Client: The target is a bacterial extracellular solute-binding protein.

Target sequence: MKSLRSVAVAAALLAACSQPSAPQGPAEVQLSTDLNPGMVDAALTMIARSGGPRGERIAGMHAGVSALPGAAGAPVPGAEQTPKPAESGDVRWDSEPFGAIAAAARGELLPAPQTGSDVPPLWRDPGGTWVAVGGRAVVLLVATDELGEHGAPVRFTALTEPWLKGRVAVPSPTGGMALAHFAALYAAWGPERMEAWLKQLKANEPQLYPNDDQVRQAVVSGRAIVGMVASDEAAKAAASAAHVLPVYPNQKSIGTFVWPTALSIAKSTRNPEAARKLAERLADRNTEQLLVARVPGYLPLRNDIPVPPGVRSAANLVVVSVDPARIVSEIGQRKAALAAWAESIPKPLPTGTQAQTR

Starting minibinder: MKIITRKGVYGIRIKSTEEVNKETGEVKYTYTITPLTEEELAEIDDEKDEEFADKLIDNLDFDPADYNGETEVEDD

In silico complex, binder last:
């Protein structure tokens, strides 16, 4: 009963006030992401619920909501070029910002300067083409029951210490966040120091894994004493295993790398009004606050989002300050060499899954 | 590729697809968000929507396909 009457009233009001024409193309908005589905579902559900009964404000994305003023911010040379259809989706929500930064440089993103305009400048594009929705840090997950007489490693240079030989787990730097992180070390340390570290790390017989999940498993099982992972994967491990501890590295030096999750709008979107509305809601403070509350190890990048005592945030960490455009450049320059370095390292033996792989 | 189709919450329909790169293990998701039709809006149960929303918001490991959807896997 409740749904029928509510729908009838809402439909009548929309029909009286909206354009008379039928839908004039896809009534849909696509969101592309490499983020965890639970996070995305929670965010989309909260956005829909906050539209009041029936979520009519989100449904209004279809109904010809007035376009936001277009690129009122700084012009991007070539912004009016027809972008190539390179990526599916109208809105992108990426686990790291470097794809969006590269796409902005190619003129492939639609400026939306009102979207997340209260996000600190460090965590958004000056031209309004992308914005953070919180982030994750690159941390060390440490097996505390394997330390013996040693303290937990607290910096990336500690990964080459002889007592850790054969017991360091690292995601292979051949793509994704792992490639971005190694490229960021190139930018922060310079090529000479980074290449020396890579040589020393290789000599320390590291375990390279294709993803953070396998790095986490190697540490939890004790095959590795320390693993380099995203802060949310580390917190997931610590929530289910008392013997592991997330460590935010380099706090007395360059700081910890923090990767914003980046929200952007494809210039090629066929529904820019709906894409902007979705992006505005995803970039809203309430969405970031939800993710921080529900995802252990997710970091607020807005300064006014509270965290529980003892929880790390960008405001209470020393964060690496490296030009993101430099990191994009290092990704391009170093990808082939990092792939060759990774290939030169023997693959780890199968774990408890050895019986499963037979 | 994994395709999860579910009915909407609060007047929207959500279809998600999961694409896994078998060589790298990288996963990509595409969410297609559409308004419900007038017929679909007429069939909404507000109590079920609130219950489903609570599960989605409160439990990040909750799979919406297990509650109100279907899952298929395509080799592509």
């Amino acid at each position: 009963m409740k749904s029928l009457r509510s729908v009838a009233v809402a439909a009548a009001l929309l029909a009286a006030c909206s354009q008379p024409s039928a839908p004039q193309g896809p009534a849909e908005v696509q969101l592309s992401t490499d983020l965890n589905p639970g996070m995305v579902d929670a965010a989309l559900t909260m956005i829909a619920r906050s539209g009041g009964p029936r979520g009519e404000r989100i449904a209004g994305m279809h109904a010809g909501v007035s376009a936001l003023p277009g690129a009122a911010g700084a012009p991007v040379p070539g912004a009016e070029q027809t972008p190539k259809p390179a990526e599916s989706g109208d809105v992108r929500w990426d686990s790291e910002p470097f794809g969006a930064i590269a796409a902005a440089a190619r003129g492939e993103l639609l400026p939306a300067p009102q979207t997340g305009s209260d996000v600190p400048p460090l965590w958004r594009d000056p031209g309004g083409t992308w914005v953070a929705v919180g982030g994750r840090a690159v941390v060390l997950l440490v097996a505390t029951d394997e330390l013996g007489e040693h303290g937990a490693p607290v910096r990336f240079t500690a990964l080459t210490e002889p007592w850790l030989k054969g017991r360091v787990a690292v995601p292979s730097p051949t793509g994704g966040m792992a490639l971005a992180h190694f490229a960021a070390l190139y930018a922060a340390w310079g090529p000479e120091r980074m290449e020396a570290w890579l040589k020393q790390l290789k000599a320390n017989e590291p375990q390279l894994y294709p993803n953070d999940d396998q790095v986490r498993q190697a540490v939890v099982s004790g095959r590795a004493i320390v693993g380099m992972v995203a802060s949310d994967e580390a917190a997931k491990a610590a929530a289910s295993a008392a013997h592991v501890l997330p460590v935010y590295p380099n706090q007395k030096s360059i700081g910890t790398f923090v990767w914003p999750t980046a929200l952007s709008i494809a210039k090629s979107t066929r529904n820019p009004e709906a894409a902007r509305k979705l992006a505005e809601r995803l970039a809203d403070r309430n969405t970031e606050q939800l993710l921080v509350a529900r995802v252990p190890g997710y970091l607020p990048l807005r300064n006014d989002i509270p965290v529980p005592p003892g929880v790390r945030s960008a405001a209470n960490l020393v964060v690496v300050s490296v030009d993101p455009a430099r990191i994009v450049s290092e990704i391009g320059q170093r990808k082939a060499a990092l792939a060759a370095w990774a290939e030169s390292i023997p693959k780890p033996l199968p774990t408890g899954t050895q019986a499963q792989t037979r | 590729m994994k395709i999860i189709t579910r009915k909407g919450v609060y007047g929207i329909r959500i279809k998600s697809t999961e694409e896994v790169n078998k060589e790298t293990g990288e996963v990509k998701y595409t969410y297609t968000i559409t308004p419900l039709t007038e017929e679909e809006l007429a069939e909404i149960d507000d109590e079920k929507d609130e219950e489903f929303a609570d599960k989605l918001i409160d439990n990040l490991d909750f799979d919406p396909a297990d509650y109100n959807g279907e899952t298929e896997v395509e080799d592509d």

Consultant: Every structure and binding outcome here is a computational prediction, not an experimental measurement.

Client: What does Thr30Ile/Glu38Lys do to the binder?

Consultant: Thr30, on the third strand, rests against target Gln30, while Glu38, in the first helix, has no lasting contact. Predicted binding is essentially unchanged. Ile30 adds target Ser32 and Lys38 stays off the interface. Neither substitution is kept.

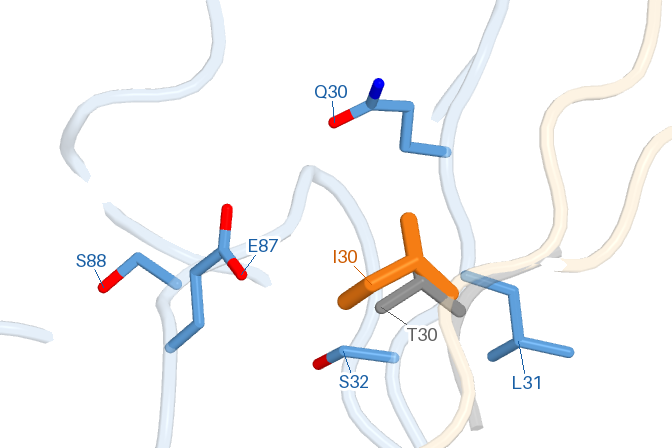
Thr30Ile near target Gln30 and Ser32, with the old side chain gray, the new one orange and target residues blue. Dashes in these pictures mark polar contacts in a single prediction; some don't hold up in repeat predictions, and the text doesn't count them.

Client: What about Tyr10Leu?

Consultant: This loop tyrosine lies against target Ala48 and Arg49, hydrogen-bonds to Arg49 and shares a backbone bond with Gly55. The variant performs about like the parent sequence in silico and is set aside. Leucine keeps the packing without either bond, suggesting those bonds are dispensable.

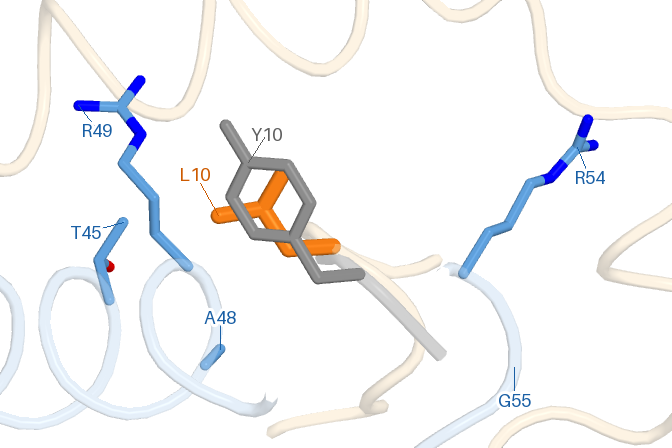
Tyr10Leu beside target Ala48, Arg49 and Gly55.

Client: And Tyr10Ile/Thr32Asn?

Consultant: Besides that tyrosine, this replaces Thr32, which touches target Glu28 and hydrogen-bonds to Gln30. Predicted binding holds level, so the parent sequence stays. Ile10 meets target Ala48, Arg49 and Arg57, and Asn32 retains the Gln30 bond, so the replacements probably do similar jobs.

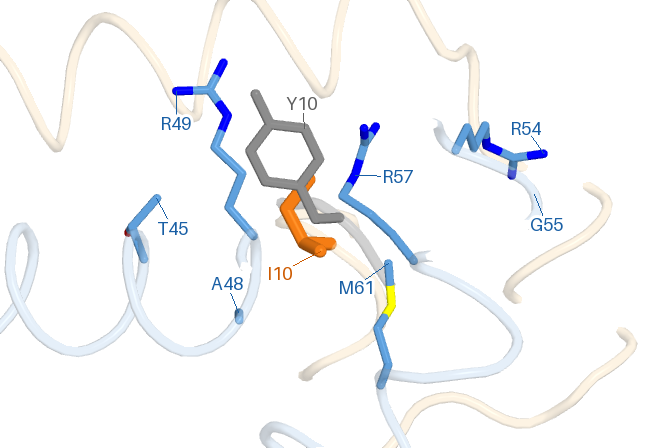
Tyr10Ile with target Ala48, Arg49 and Arg57.

Client: How does Glu26Tyr/Thr30Tyr fare?

Consultant: On the third strand, Glu26 grazes target Gly175 and Gly176, and Thr30 meets target Gln30. There is no appreciable change in predicted binding, and neither is adopted. Tyr26 hydrogen-bonds to target Asp34, and Tyr30 reaches the target's Pr83-to-Ala86 stretch. However, the binder shifts and loses some packing on target Leu44, which may cancel those gains.

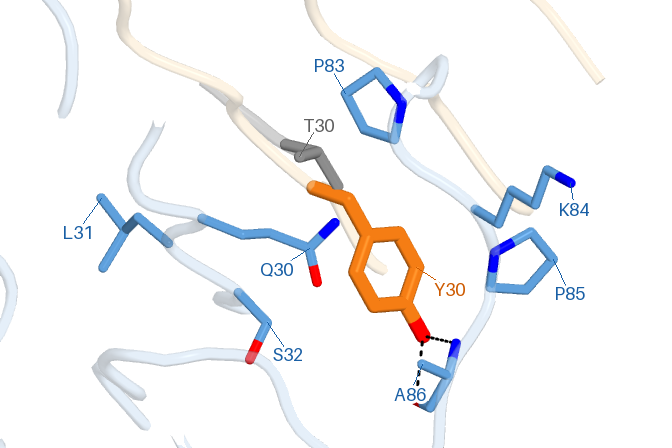
Thr30Tyr near target Gln30, Pro83 and Ala86.

Client: What happens with Thr34Pro?

Consultant: Thr34 sits against target Glu28. Predicted binding is sharply reduced, with no reliable bound arrangement, and the variant is dropped. Proline lacks an amide hydrogen and restricts the backbone, so it may distort the third strand, which pairs with a target strand.

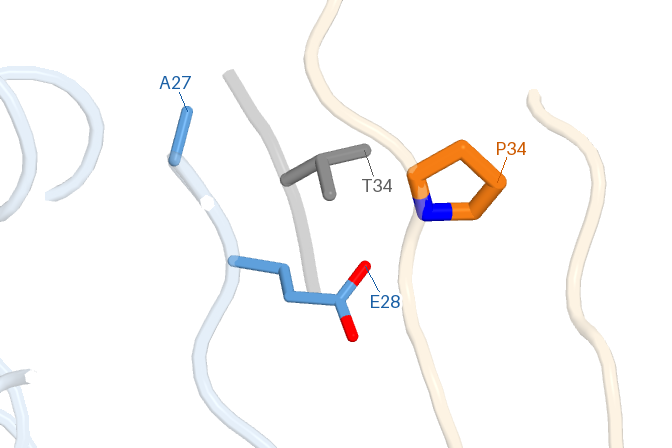
Thr34Pro overlaid on the parent sequence's pose, beside target Ala27 and Glu28.

Client: And Gly11Tyr/Thr30Val?

Consultant: Loop residue Gly11 shares a backbone hydrogen bond with target Arg54, and Thr30 touches target Gln30. This variant underperforms badly in silico and is discarded. Its placement is too uncertain to read contacts. Since position 30 accepts isoleucine and tyrosine, I suspect the loop needs glycine's small size or flexibility, though the substitutions aren't separated.

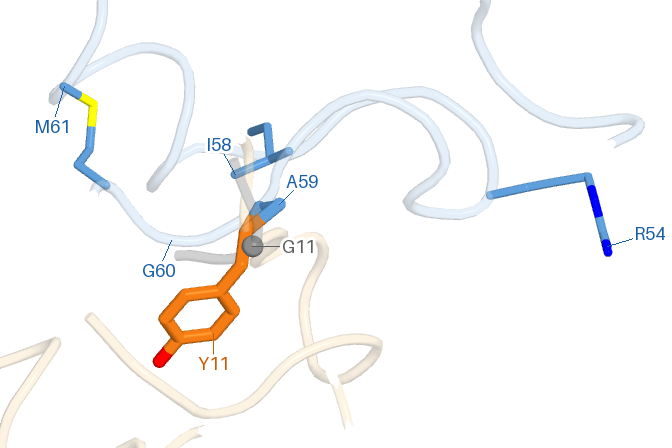
Gly11Tyr near target Arg54, Ile58 and Met61.

Client: What does Tyr29Ile/Leu56Lys do?

Consultant: Tyr29 pairs its backbone with target Thr33 and also covers Asp34, Leu35 and Pro37. Leu56, in the binder's second helix, leans on target Thr45. Predicted binding is reduced, so both originals stay. Ile29 keeps the backbone bond but packs against Pro37 alone, while Lys56 gains a salt bridge to target Asp41. Lost aromatic coverage, the new charge or both could be responsible.

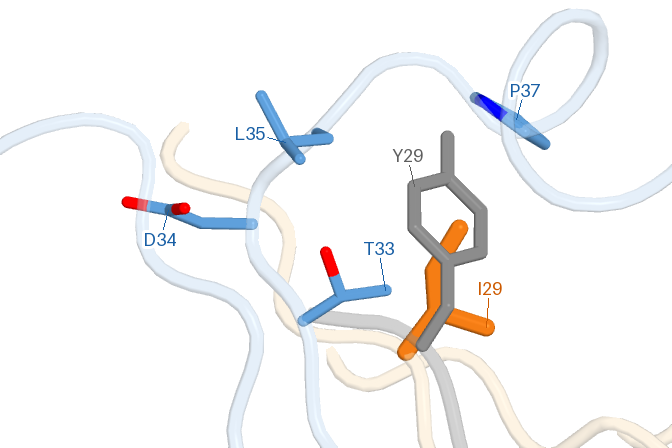
Tyr29Ile beside target Thr33, Asp34, Leu35 and Pro37.

Client: How about Ile12Met?

Consultant: Ile12, on the second strand, only brushes target Ala48. The variant roughly matches the parent sequence in silico and isn't retained. Methionine merely skims target Leu44 and Ala48, so its extra reach apparently buys little.

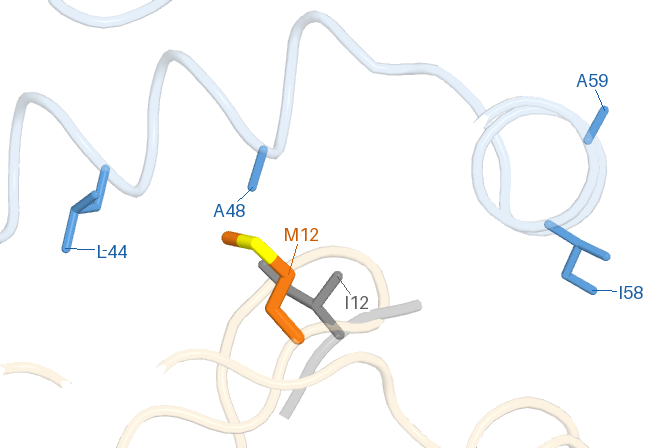
Ile12Met near target Leu44 and Ala48.

Client: And Leu56Tyr?

Consultant: This replaces the leucine resting on target Thr45. The variant underperforms in silico and is rejected. Tyr56 instead contacts target Asp41 and Ala42, hydrogen-bonding to the aspartate. The binder shifts, and its Ile14 loses target Leu44. Both position 56 variants gain an Asp41 contact yet fare worse, suggesting a compact nonpolar side chain fits better.

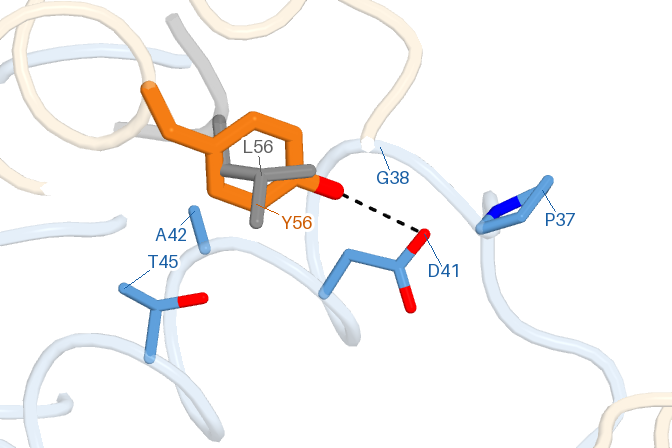
Leu56Tyr with target Asp41, Ala42 and Thr45.

Client: What comes of Tyr10Ala?

Consultant: This removes the ring lying against target Ala48 and Arg49. Predicted binding is about the same, and tyrosine stays. Even alanine touches both residues, so bulk seems unnecessary here.

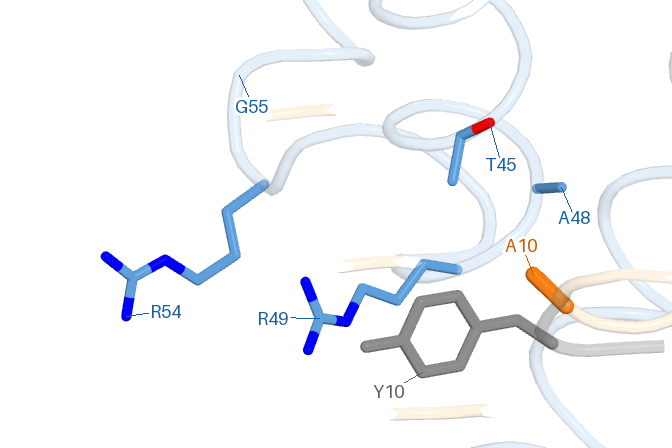
Tyr10Ala beside target Ala48 and Arg49.

Client: What about Glu50Gly?

Consultant: Glu50, in the second helix, holds target Arg49 through a salt bridge and a backbone hydrogen bond. The substitution leaves predicted binding effectively unchanged and isn't carried forward. Glycine hardly reaches Arg49, but binder Asp54 also pairs with that arginine and may suffice.

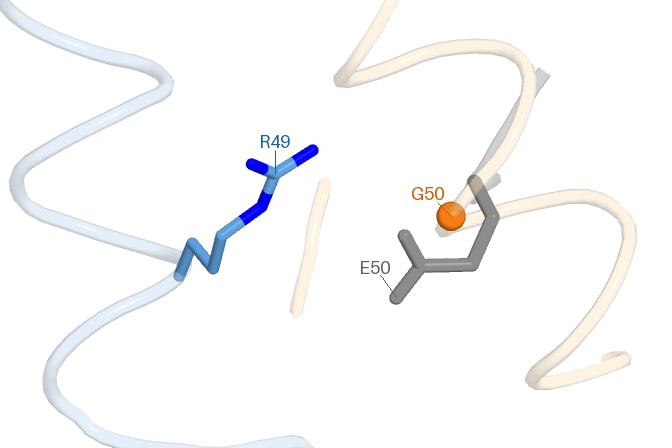
Glu50Gly near target Arg49.

Client: How does Ile33Thr/Glu47Asp do?

Consultant: Ile33 pairs its backbone with target Val29 and packs against Leu44, while binder Glu47 has no stable partner. Predicted binding is reduced, and the pair is dropped. The binder moves, Thr33 only grazes target Val29 and His62, and binder Asp47 remains unengaged. The likelier cause is a smaller, polar side chain at a hydrophobic contact, though it isn't tested alone.

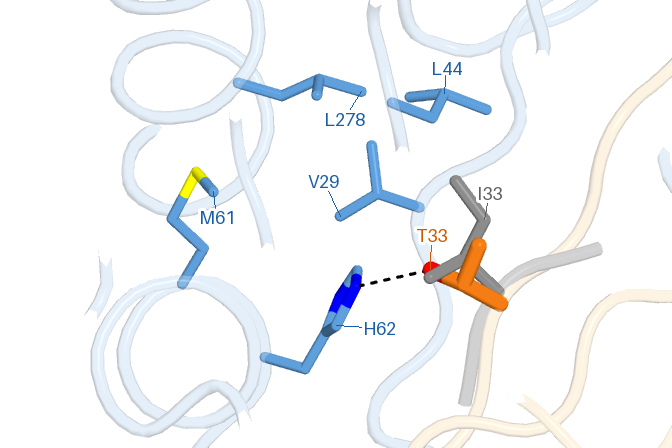
Ile33Thr among target Val29, Leu44 and His62.

Client: And Tyr10Gln/Ala42Ile?

Consultant: Tyr10 contacts target Ala48, Arg49 and Gly55, while the binder's Ala42, in its first helix, makes no persistent contact. Predicted binding is improved, and this variant becomes the parent sequence. Gln10 keeps the Ala48 and Arg49 packing and makes a backbone hydrogen bond to target Arg57. Ile42 stays off the interface but might affect the binder's own packing. Neither substitution can be credited alone.

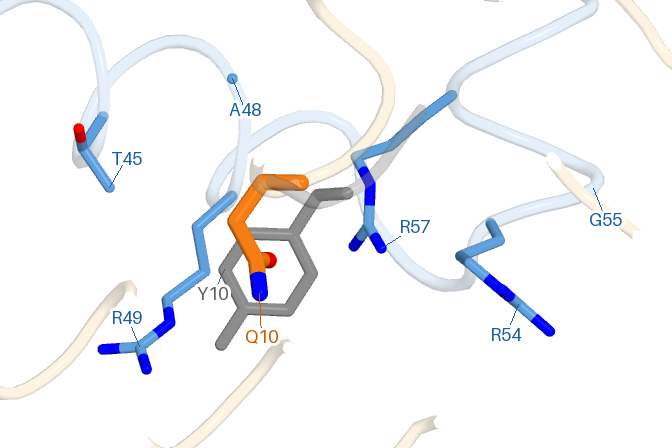
Tyr10Gln with target Ala48, Arg49 and Arg57.

Client: What does Arg6Met/Thr34Glu do?

Consultant: Arg6, on the first strand, forms a salt bridge with target Asp41, and Thr34 now just skims target Ala27 and Glu28. Predicted binding is greatly reduced, no dependable pose emerges, and neither is kept. Methionine cannot form that bridge, and glutamate may repel Glu28. Either could matter.

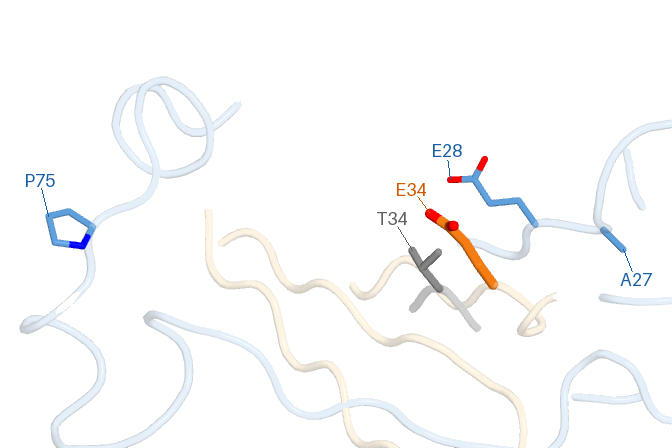
Thr34Glu near target Ala27, Glu28 and Pro75.

Client: How about Ile12Val/Thr30Glu?

Consultant: In this parent sequence, Ile12 rests on target Ala48 and Thr30 on target Pro83. The variant underperforms severely in silico and is discarded. With no trustworthy complex, contacts can't explain why. Valine may give up packing, or position 30 may tolerate a negative charge poorly.

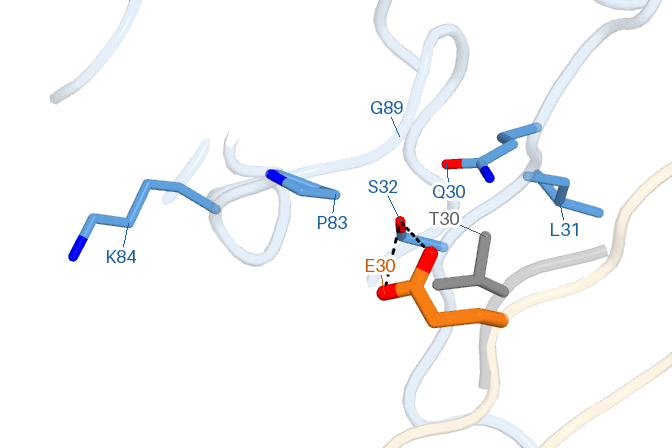
Thr30Glu near target Gln30, Pro83 and Lys84.

Client: And Lys7Phe?

Consultant: Lys7, on the first strand, has no regular contact with the target. The variant outperforms the parent sequence by a wide margin in silico and replaces it. Phe7 packs against target Asp41, binder Val9 meets target Thr45, and binder Tyr31 hydrogen-bonds to Asp41, while Arg6 loses its salt bridge. The ring plausibly seats the strand more snugly against the target helix. The Tyr31 bond alone is an unlikely explanation, since both underperforming position 56 variants also have it.

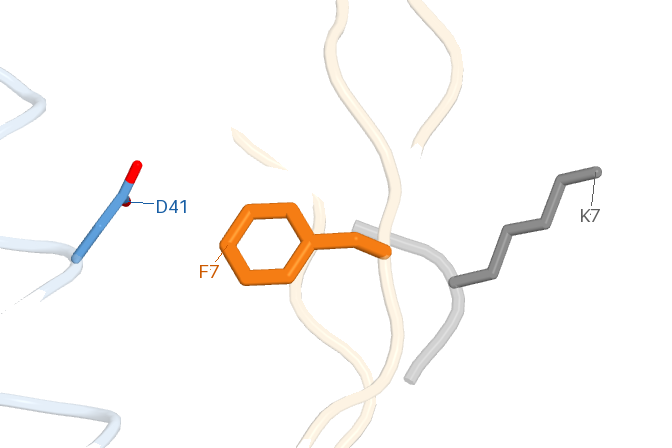
Lys7Phe beside target Asp41.

Client: Which design is best overall?

Consultant: The one carrying Lys7Phe/Tyr10Gln/Ala42Ile. Its predicted binding is greatly improved over the start, and its interface is modelled with confidence.

Final sequence: MKIITRFGVQGIRIKSTEEVNKETGEVKYTYTITPLTEEELIEIDDEKDEEFADKLIDNLDFDPADYNGETEVEDD

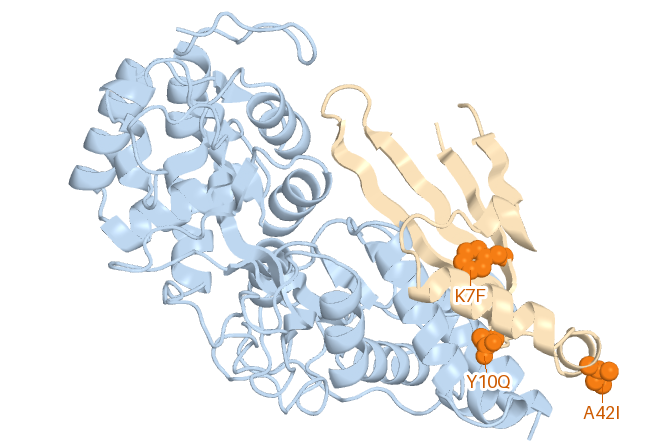
The whole final complex, with the target pale blue, the binder pale orange and the Lys7Phe/Tyr10Gln/Ala42Ile side chains as orange spheres.

Client: What does this target want from a binder?

Consultant: The predictions favor a strand whose Tyr29, Tyr31 and Ile33 pair backbones with target Thr33, Leu31 and Val29, respectively. Aromatic side chains at 29 and 31 and a hydrophobic one at 33 supply packing, with binder Ile14, Tyr31 and Ile33 converging on target Leu44.

They also favor nonpolar coverage along that target helix: an aromatic ring at binder position 7 against Asp41, and compact Val9 and Leu56 against target Thr45. Binder Ile57 and Leu60 cover target Met46 and Met39, while binder Glu50 and Asp54 pair with target Arg49, and binder Asp58 with target Arg294. Several of these positions are never varied, so their roles rest on modelled contacts alone. Glu50 appears dispensable, and position 10 is permissive, with glutamine favored in combination with Ile42.

The predictions argue against proline at 34 and tyrosine at 56. Paired substitutions give more tentative warnings against bulk at 11, a smaller side chain at 12 or 29, polarity at 33, lysine at 56, methionine at 6 and glutamate at 30 or 34. Extra hydrogen bonds or salt bridges bring no predicted benefit in the variants that give up existing packing to make them.